Tuning a minibinder against a bacterial DUF7660 protein

A lone tryptophan stood out in the binding site of this bacterial DUF7660 domain-containing protein, on a mostly helical surface rich in aspartate and glutamate. The starting design was a helical minibinder of 67 residues. All structures and binding effects here were computed, and none was measured experimentally.

Target sequence: MNKDHDSYHLDKAIDAISSHIELAIFIQKLRQNLIDDPNGWENINLADFLDALASWTEDMDGYYKNTDQVDRLAQPDWKTFAEMLMAARIYE

Starting binder: SEREALEEAKKELREIVEEYAKTGDYEKFKKKREKLVEKYKGAFANIMLQIPDKPSRLYKKILKELQ

Modelled complex:
Amino acid sequence: MNKDHDSYHLDKAIDAISSHIELAIFIQKLRQNLIDDPNGWENINLADFLDALASWTEDMDGYYKNTDQVDRLAQPDWKTFAEMLMAARIYE
Amino acid sequence: SEREALEEAKKELREIVEEYAKTGDYEKFKKKREKLVEKYKGAFANIMLQIPDKPSRLYKKILKELQ
């Protein structure tokens, strides 16, 4: 299902990531999303965000298995890191 | 909406994790999680980011609340 929401735009931005430059751009978009839509974030302060990021990194194998992307666990890339950051925004 | 679907998925996940924390029945948790994954599989990437194959972060939070 295709929707024109802030989270949809972040999803689209991840698809474009093929380099560290594009990852840096994505991180700035993520920062702006916090400013523009803090209510879309579960983990607003830095300590909570880092805790969620660490927990997601421990748990993320389930996500890639659930979405038939197991190969990405063996060969993570810039897109994988962007997905980890986006997950940490909402992972409780 | 996507936000409403995400909130519903979080509620359902919390319920099965609470059951697991109270009962210790991991196999029952796994089966219910698989159904939840299938229910939300697809276009809702943010929802799938909430449903890993193990409940480590949410589980730890719920254990603290129960103590």

A script chose the substitutions and applied them to the template, meaning the best design so far. Every substitution was in the binder.

The first mutant was R33F, in helix 2, where the arginine only grazed the target's Asn66. It was predicted to bind worse, and the complex could not be modelled reliably. So marginal a contact did not explain the loss.

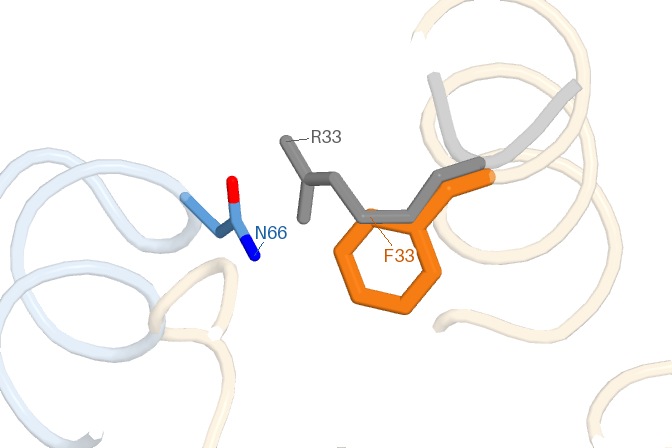
R33F overlaid on the template's pose near target Asn66, with the old side chain gray, the new one orange and target residues blue. Here and below, any dashes link polar atoms that lie close in one sampled model; some don't hold up in repeat predictions, and the text doesn't count them.

Next came F44I, S56A and K61G. The binder's loop residue Phe44 had no stable contact, while in helix 4 Ser56 hydrogen-bonded to target Asp59 and Lys61 brushed target Glu92. Predicted affinity decreased, and the binding mode became uncertain. Losing the serine hydroxyl may have contributed, as may putting a flexible glycine into a helix.

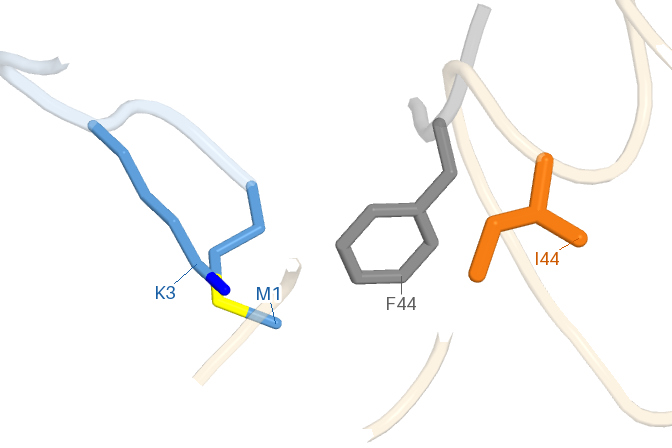
F44I on the template's pose, with target Met1 and Lys3.

L49V, R57K and K61E were tried together. Leu49, in binder helix 3, lay against the target's Trp56, Tyr63, Ala87 and Ile90. Arg57, in binder helix 4, formed a salt bridge with target Asp51 and hydrogen-bonded to the backbone of Tyr91 and Glu92, the residue Lys61 brushed. This mutant was predicted to bind worse and had no dependable placement. Lysine kept the charge but lacked arginine's spread of hydrogen-bond donors, though the shorter valine or the added acid could equally have been responsible.

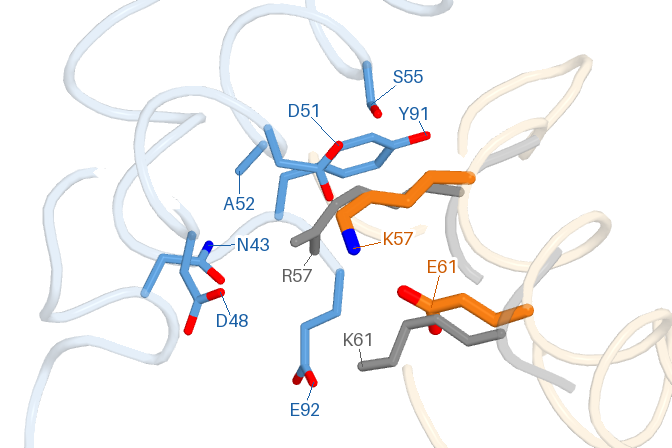
R57K and K61E, with target Asp51, Tyr91 and Glu92.

The combination L49I, Q50Y and R57I changed the same leucine and arginine, plus binder Gln50, which hydrogen-bonded to the target's Ile90 backbone and rested on Tyr91. Predicted affinity decreased, with no trustworthy model of the complex. Isoleucine could not reproduce arginine's polar bonds, which was one plausible cause among several.

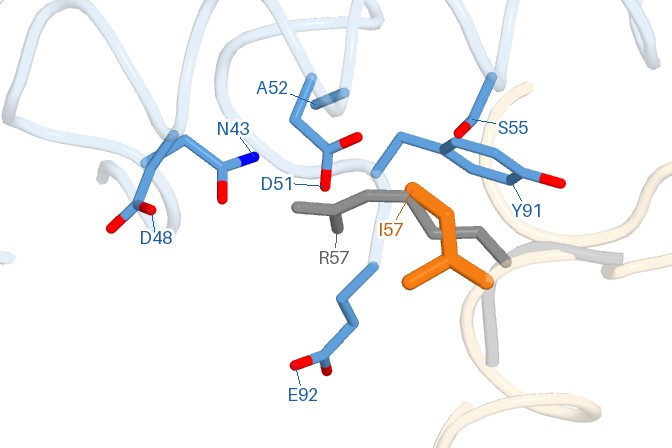
R57I, with target Asp51, Ser55, Tyr91 and Glu92.

P52T, D53Y and R57D altered that arginine and the loop before helix 4. Binder Pro52 leaned on target Asp59 and Tyr91, and binder Asp53 touched target Gly62 close to the like-charged Asp61. The mutant was predicted to bind worse, and its position was unresolved. An aspartate facing target Asp51 would probably have turned attraction into repulsion, but the loop changes were not tested separately.

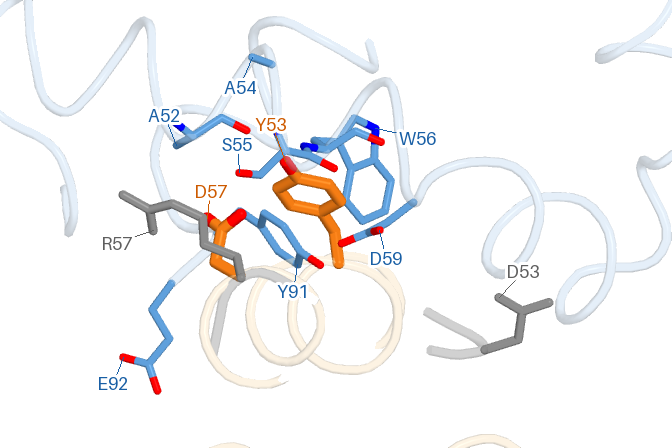
R57D and D53Y on the template's pose, with target Ser55, Asp59 and Glu92.

Another mutant carried E2I, K54L and R57H. Besides the arginine, it replaced binder Glu2, in helix 1 near target Asp11, and binder Lys54, a loop residue that touched target Asp59 and paired with Asp61. Predicted affinity decreased, again without a reliable complex. Giving up positive charge against an acidic surface may have outweighed any relief from removing the glutamate.

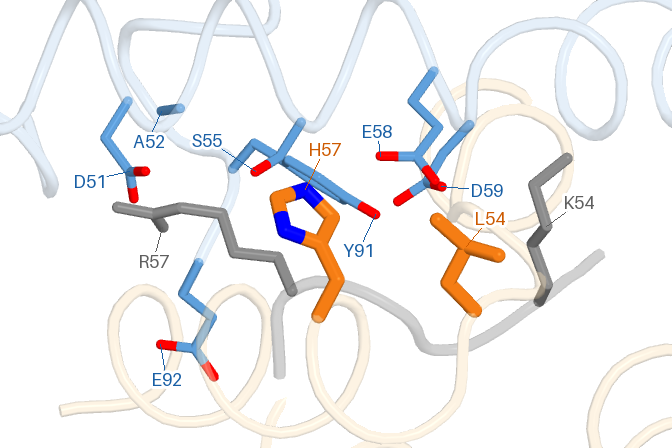
R57H and K54L on the template's pose, with target Asp51, Asp59 and Glu92.

A45R, M48Q and I51L all fell in binder helix 3. Ala45 scarcely reached the target's Asp11 and Tyr63, Met48 lay on Tyr63 and Asn66, and Ile51 hydrogen-bonded to Asn66 through its backbone. This mutant was predicted to bind better and became the template. Arg45 formed salt bridges with target Asp11, Asp15 and Glu83 and packed against Ile14. Gln48 rested on target Tyr63 and Thr67, and Leu51 kept the backbone bond. Elsewhere, binder Glu2 picked up contacts from target Asp4 to Asp6, while Leu49 lost target Ile90. A long cation reaching an acidic cluster was an appealing explanation, although the arginine was never added alone.

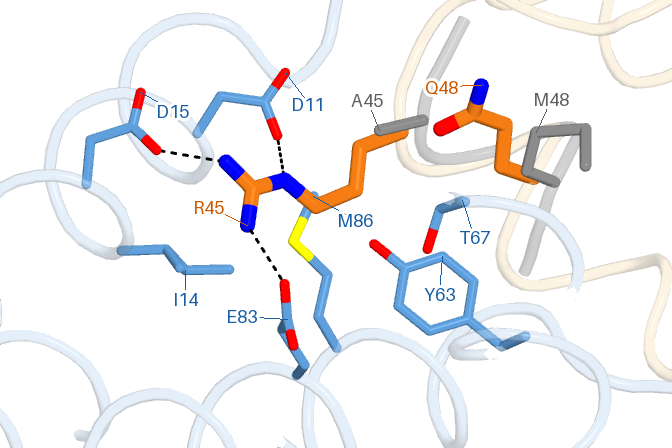
A45R and M48Q, with target Asp11, Asp15, Tyr63, Thr67 and Glu83.

On that template came K41N, K54H and R57I. The binder's loop lysines made only glancing contacts, Lys41 with target Asn66 and Asp68, and Lys54 with Asp59 and Tyr91. Binder Arg57 still paired with target Asp51 and now also bonded to Asn43. Predicted affinity decreased sharply, leaving no credible binding mode. The arginine had the most contacts to lose, so it was the leading suspect.

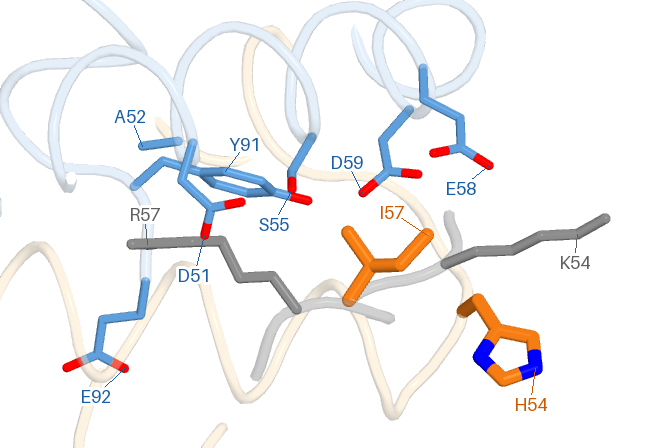
R57I and K54H on the template's pose, with target Asp51, Asp59 and Glu92.

E2T, Q50G and L58Q touched separate helices. Binder Glu2 hydrogen-bonded to target Asp4, Asp6 and Ser7, Gln50 lay against target Ile90 and Tyr91, and Leu58 met target Glu92 through both packing and a backbone bond. The mutant was predicted to bind far worse and could not be placed with confidence. Contacts with both ends of the target chain may have been disturbed at once.

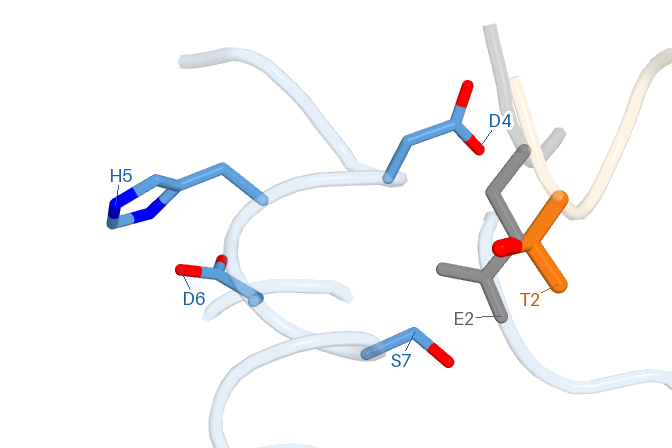
E2T, with target Asp4, His5, Asp6 and Ser7.

In the L51V, D53M and K61R mutant, the outgoing leucine had its backbone bond to target Asn66, the aspartate sat by target Asp61 and Gly62, and the lysine skimmed target Glu92. Predicted affinity decreased steeply, and no reliable structure emerged. The old contacts offered no clear explanation.

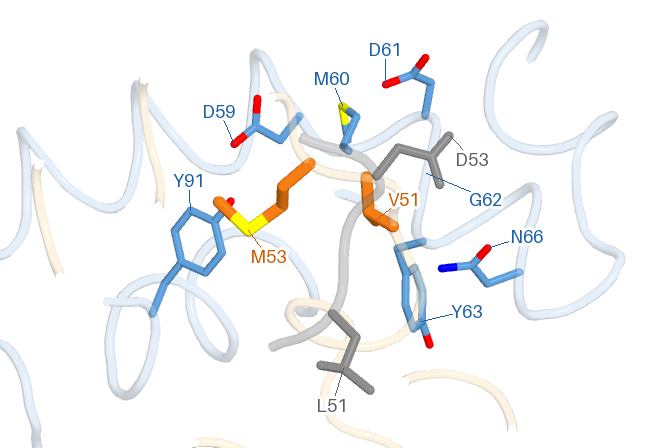
D53M and L51V on the template's pose, with target Asp61, Gly62 and Asn66.

Q48I stood alone, replacing the glutamine that lay across target Tyr63 and Thr67. It was predicted to bind worse. The isoleucine kept Tyr63 but lost Thr67, and binder Glu2 lost its contacts from target Asp4 to the Asp6 backbone. A shorter, branched side chain probably suited this partly polar spot less well.

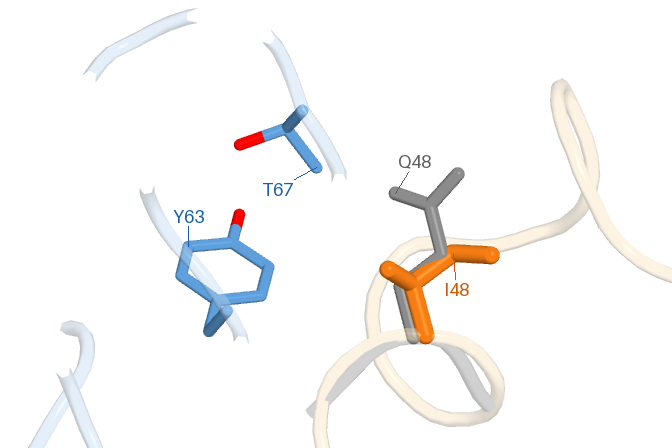
Q48I, with target Tyr63 and Thr67.

L51H was also a single substitution, at the leucine whose backbone bonded to target Asn66. Predicted affinity decreased greatly, and the complex was left uncertain. Histidine had the same backbone, so that bond alone did not explain the result. Its polar ring may have fitted poorly where isoleucine and leucine had been accommodated.

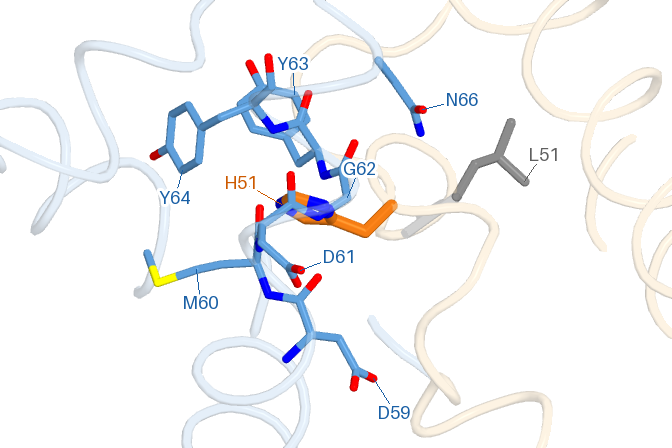
L51H on the template's pose, with target Gly62, Tyr63 and Asn66.

D53G removed the loop side chain that touched target Gly62 and sat near Asp61. The mutant was predicted to bind better and took over as the template. Glycine only brushed target Asp59, Gly62 and Tyr63, and binder Arg3 lost a salt bridge to target Asp6. The gain probably came from relieving charge repulsion or freeing the loop. Tyrosine and methionine had also removed the charge, but they were bulky and came with other substitutions.

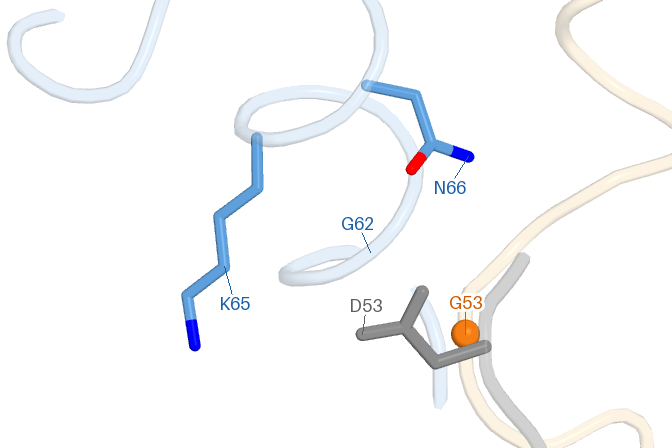
D53G, with target Gly62, Lys65 and Asn66.

Q48R, L49P and L51M returned to helix 3. Binder Gln48 lay on target Tyr63 and Thr67, and Leu51 bonded to target Asn66. Binder Leu49 packed against the target's Trp56, Tyr63, Met86 and Ala87, with a backbone hydrogen bond to Trp56. The mutant was predicted to bind much worse, with no convincing placement. Proline could have distorted the helix and emptied that hydrophobic patch, though its effect was not isolated.

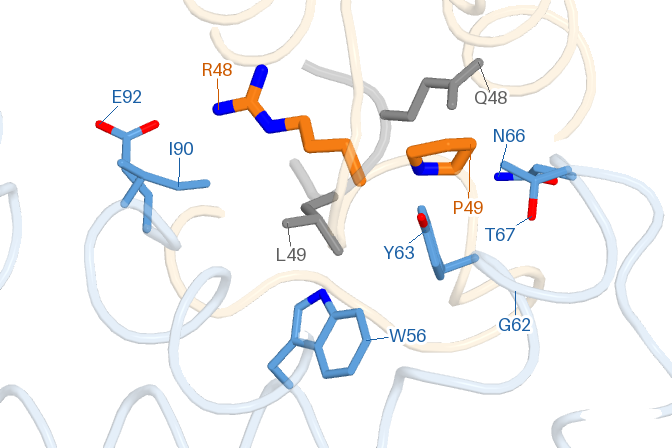
Q48R and L49P on the template's pose, with target Trp56, Tyr63 and Thr67.

K41Y, R45Q and K54L replaced the lightly engaged loop lysines and the arginine paired with target Asp11, Asp15 and Glu83. Predicted affinity decreased by a wide margin, and the binding mode was no longer well defined. Neutral glutamine could not form those salt bridges, and the overall loss of positive charge may have compounded the problem.

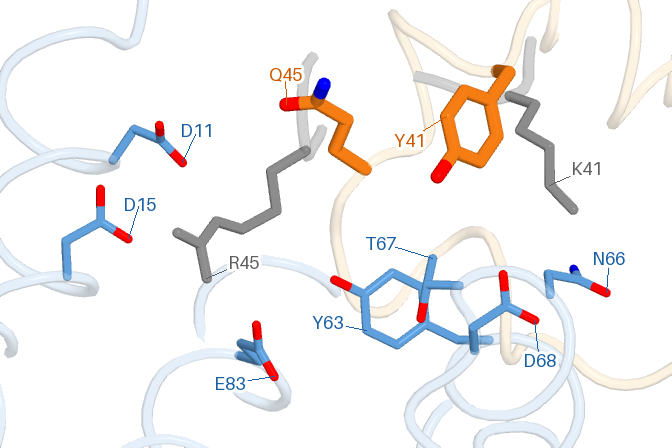
R45Q and K41Y on the template's pose, with target Asp11, Asp15, Asn66 and Glu83.

E15K, P52A and Y59F followed. Binder Glu15 in helix 1 and Tyr59 in helix 4 had no persistent target contact, whereas Pro52 rested on target Asp59 and Tyr91. Predicted affinity increased, so all three were carried forward into the new template. Ala52 touched target Trp56, Asp59 and Tyr63, while binder Lys15 and Phe59 still had no lasting contact. Binder Gln50 lost target Ile90, and binder Glu7 came near the like-charged target Glu42. The alanine may have let the loop settle against the aromatic patch, but a more favorable net charge or better internal packing could also have helped.

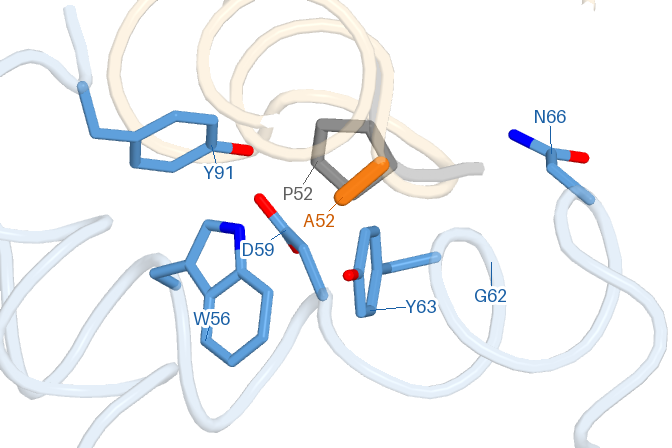
P52A, with target Trp56, Asp59, Tyr63 and Tyr91.

N46K replaced a helix 3 asparagine that hydrogen-bonded to target Ser7. It was predicted to bind worse. The lysine kept that bond and added a salt bridge to target Asp6, but it also approached target Arg89. Repulsion there, or the cost of confining a charged group, may have exceeded the benefit.

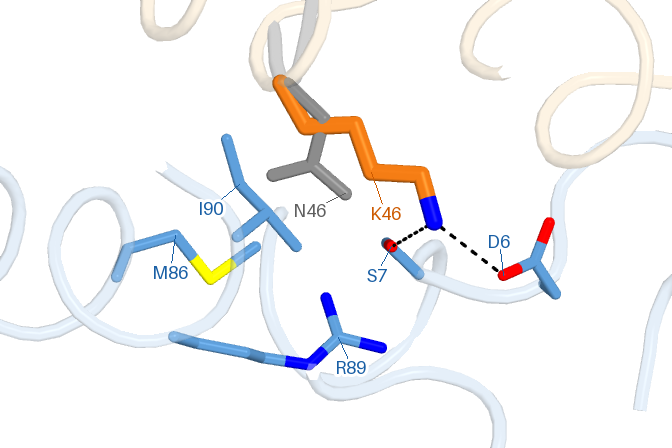
N46K, with target Asp6, Ser7 and Arg89.

F44Y added a hydroxyl to the loop phenylalanine, which by now lay against target His5. Predicted affinity was essentially unchanged, and the template was kept. Tyrosine made the same contact, suggesting that the hydroxyl had little to do.

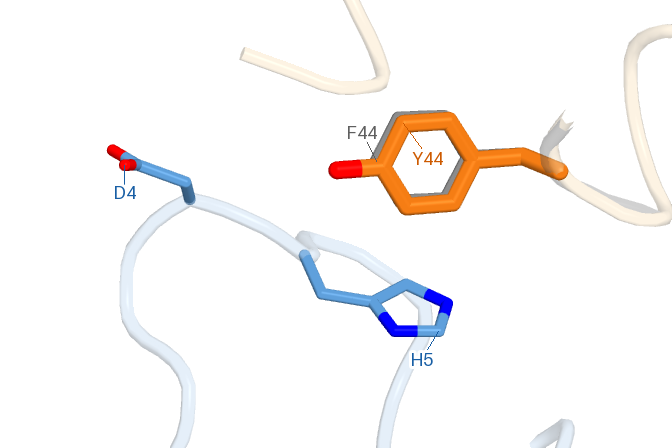
F44Y, with target Asp4 and His5.

V37L, N46S and L49V changed the helix 2 valine resting on target Asn66, the asparagine bonded to target Ser7, and the leucine on the target's Trp56 patch. This mutant was predicted to bind far worse. Leu37 hardly reached target Asn66, and Ser46 touched target Ile90 instead of bonding to Ser7. Val49 stayed on the patch and gained target Ile90 and Tyr91, but lost Met86 and the backbone bond to Trp56. Contacts with target Asp4 and His5 also slipped, suggesting a shifted fit that no single substitution could be blamed for.

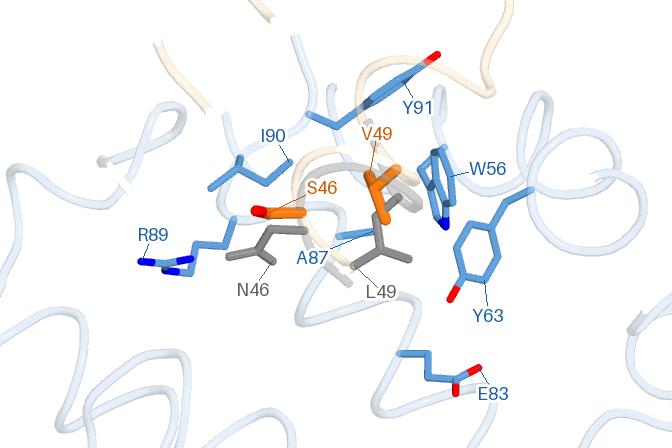
L49V and N46S, with target Trp56, Tyr63, Ala87 and Ile90.

The best design overall carried E15K, A45R, M48Q, I51L, P52A, D53G and Y59F. It was predicted to bind far better than the start, with a confidently modelled interface.

Final binder: SEREALEEAKKELRKIVEEYAKTGDYEKFKKKREKLVEKYKGAFRNIQLQLAGKPSRLFKKILKELQ

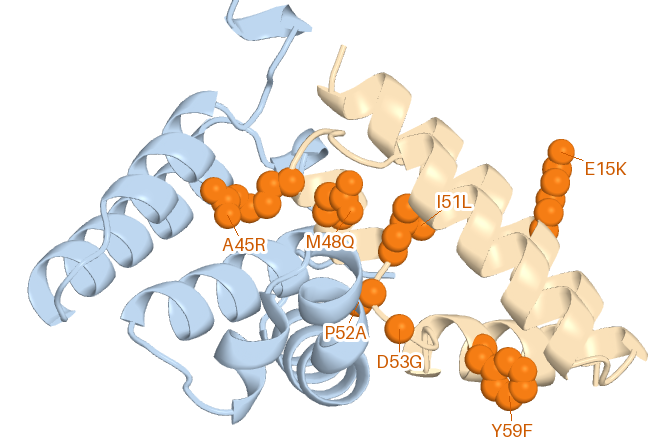
The whole final complex, with the target pale blue, the binder pale orange and the side chains that differ from the start as orange spheres.

Taken together, the predictions favored a hydrophobic center flanked by well-placed arginines. Binder Leu49 and the small Ala52 covered the patch around target Trp56 and Tyr63. Binder Arg45 served the target's Asp11, Asp15 and Glu83, and binder Arg57 served its Asp51 and C-terminal backbone. Every mutant that replaced Leu49 or either arginine lost predicted affinity, although each carried other substitutions too.

Single substitutions gave the cleanest guidance. In the binder, the predictions favored glycine over aspartate at 53, glutamine over isoleucine at 48, leucine over histidine at 51 and asparagine over lysine at 46, with either phenylalanine or tyrosine at 44. They argued against replacing Arg33 with phenylalanine, placing an acid beside target Asp61, or adding positive charge beside target Arg89, even on so acidic a surface.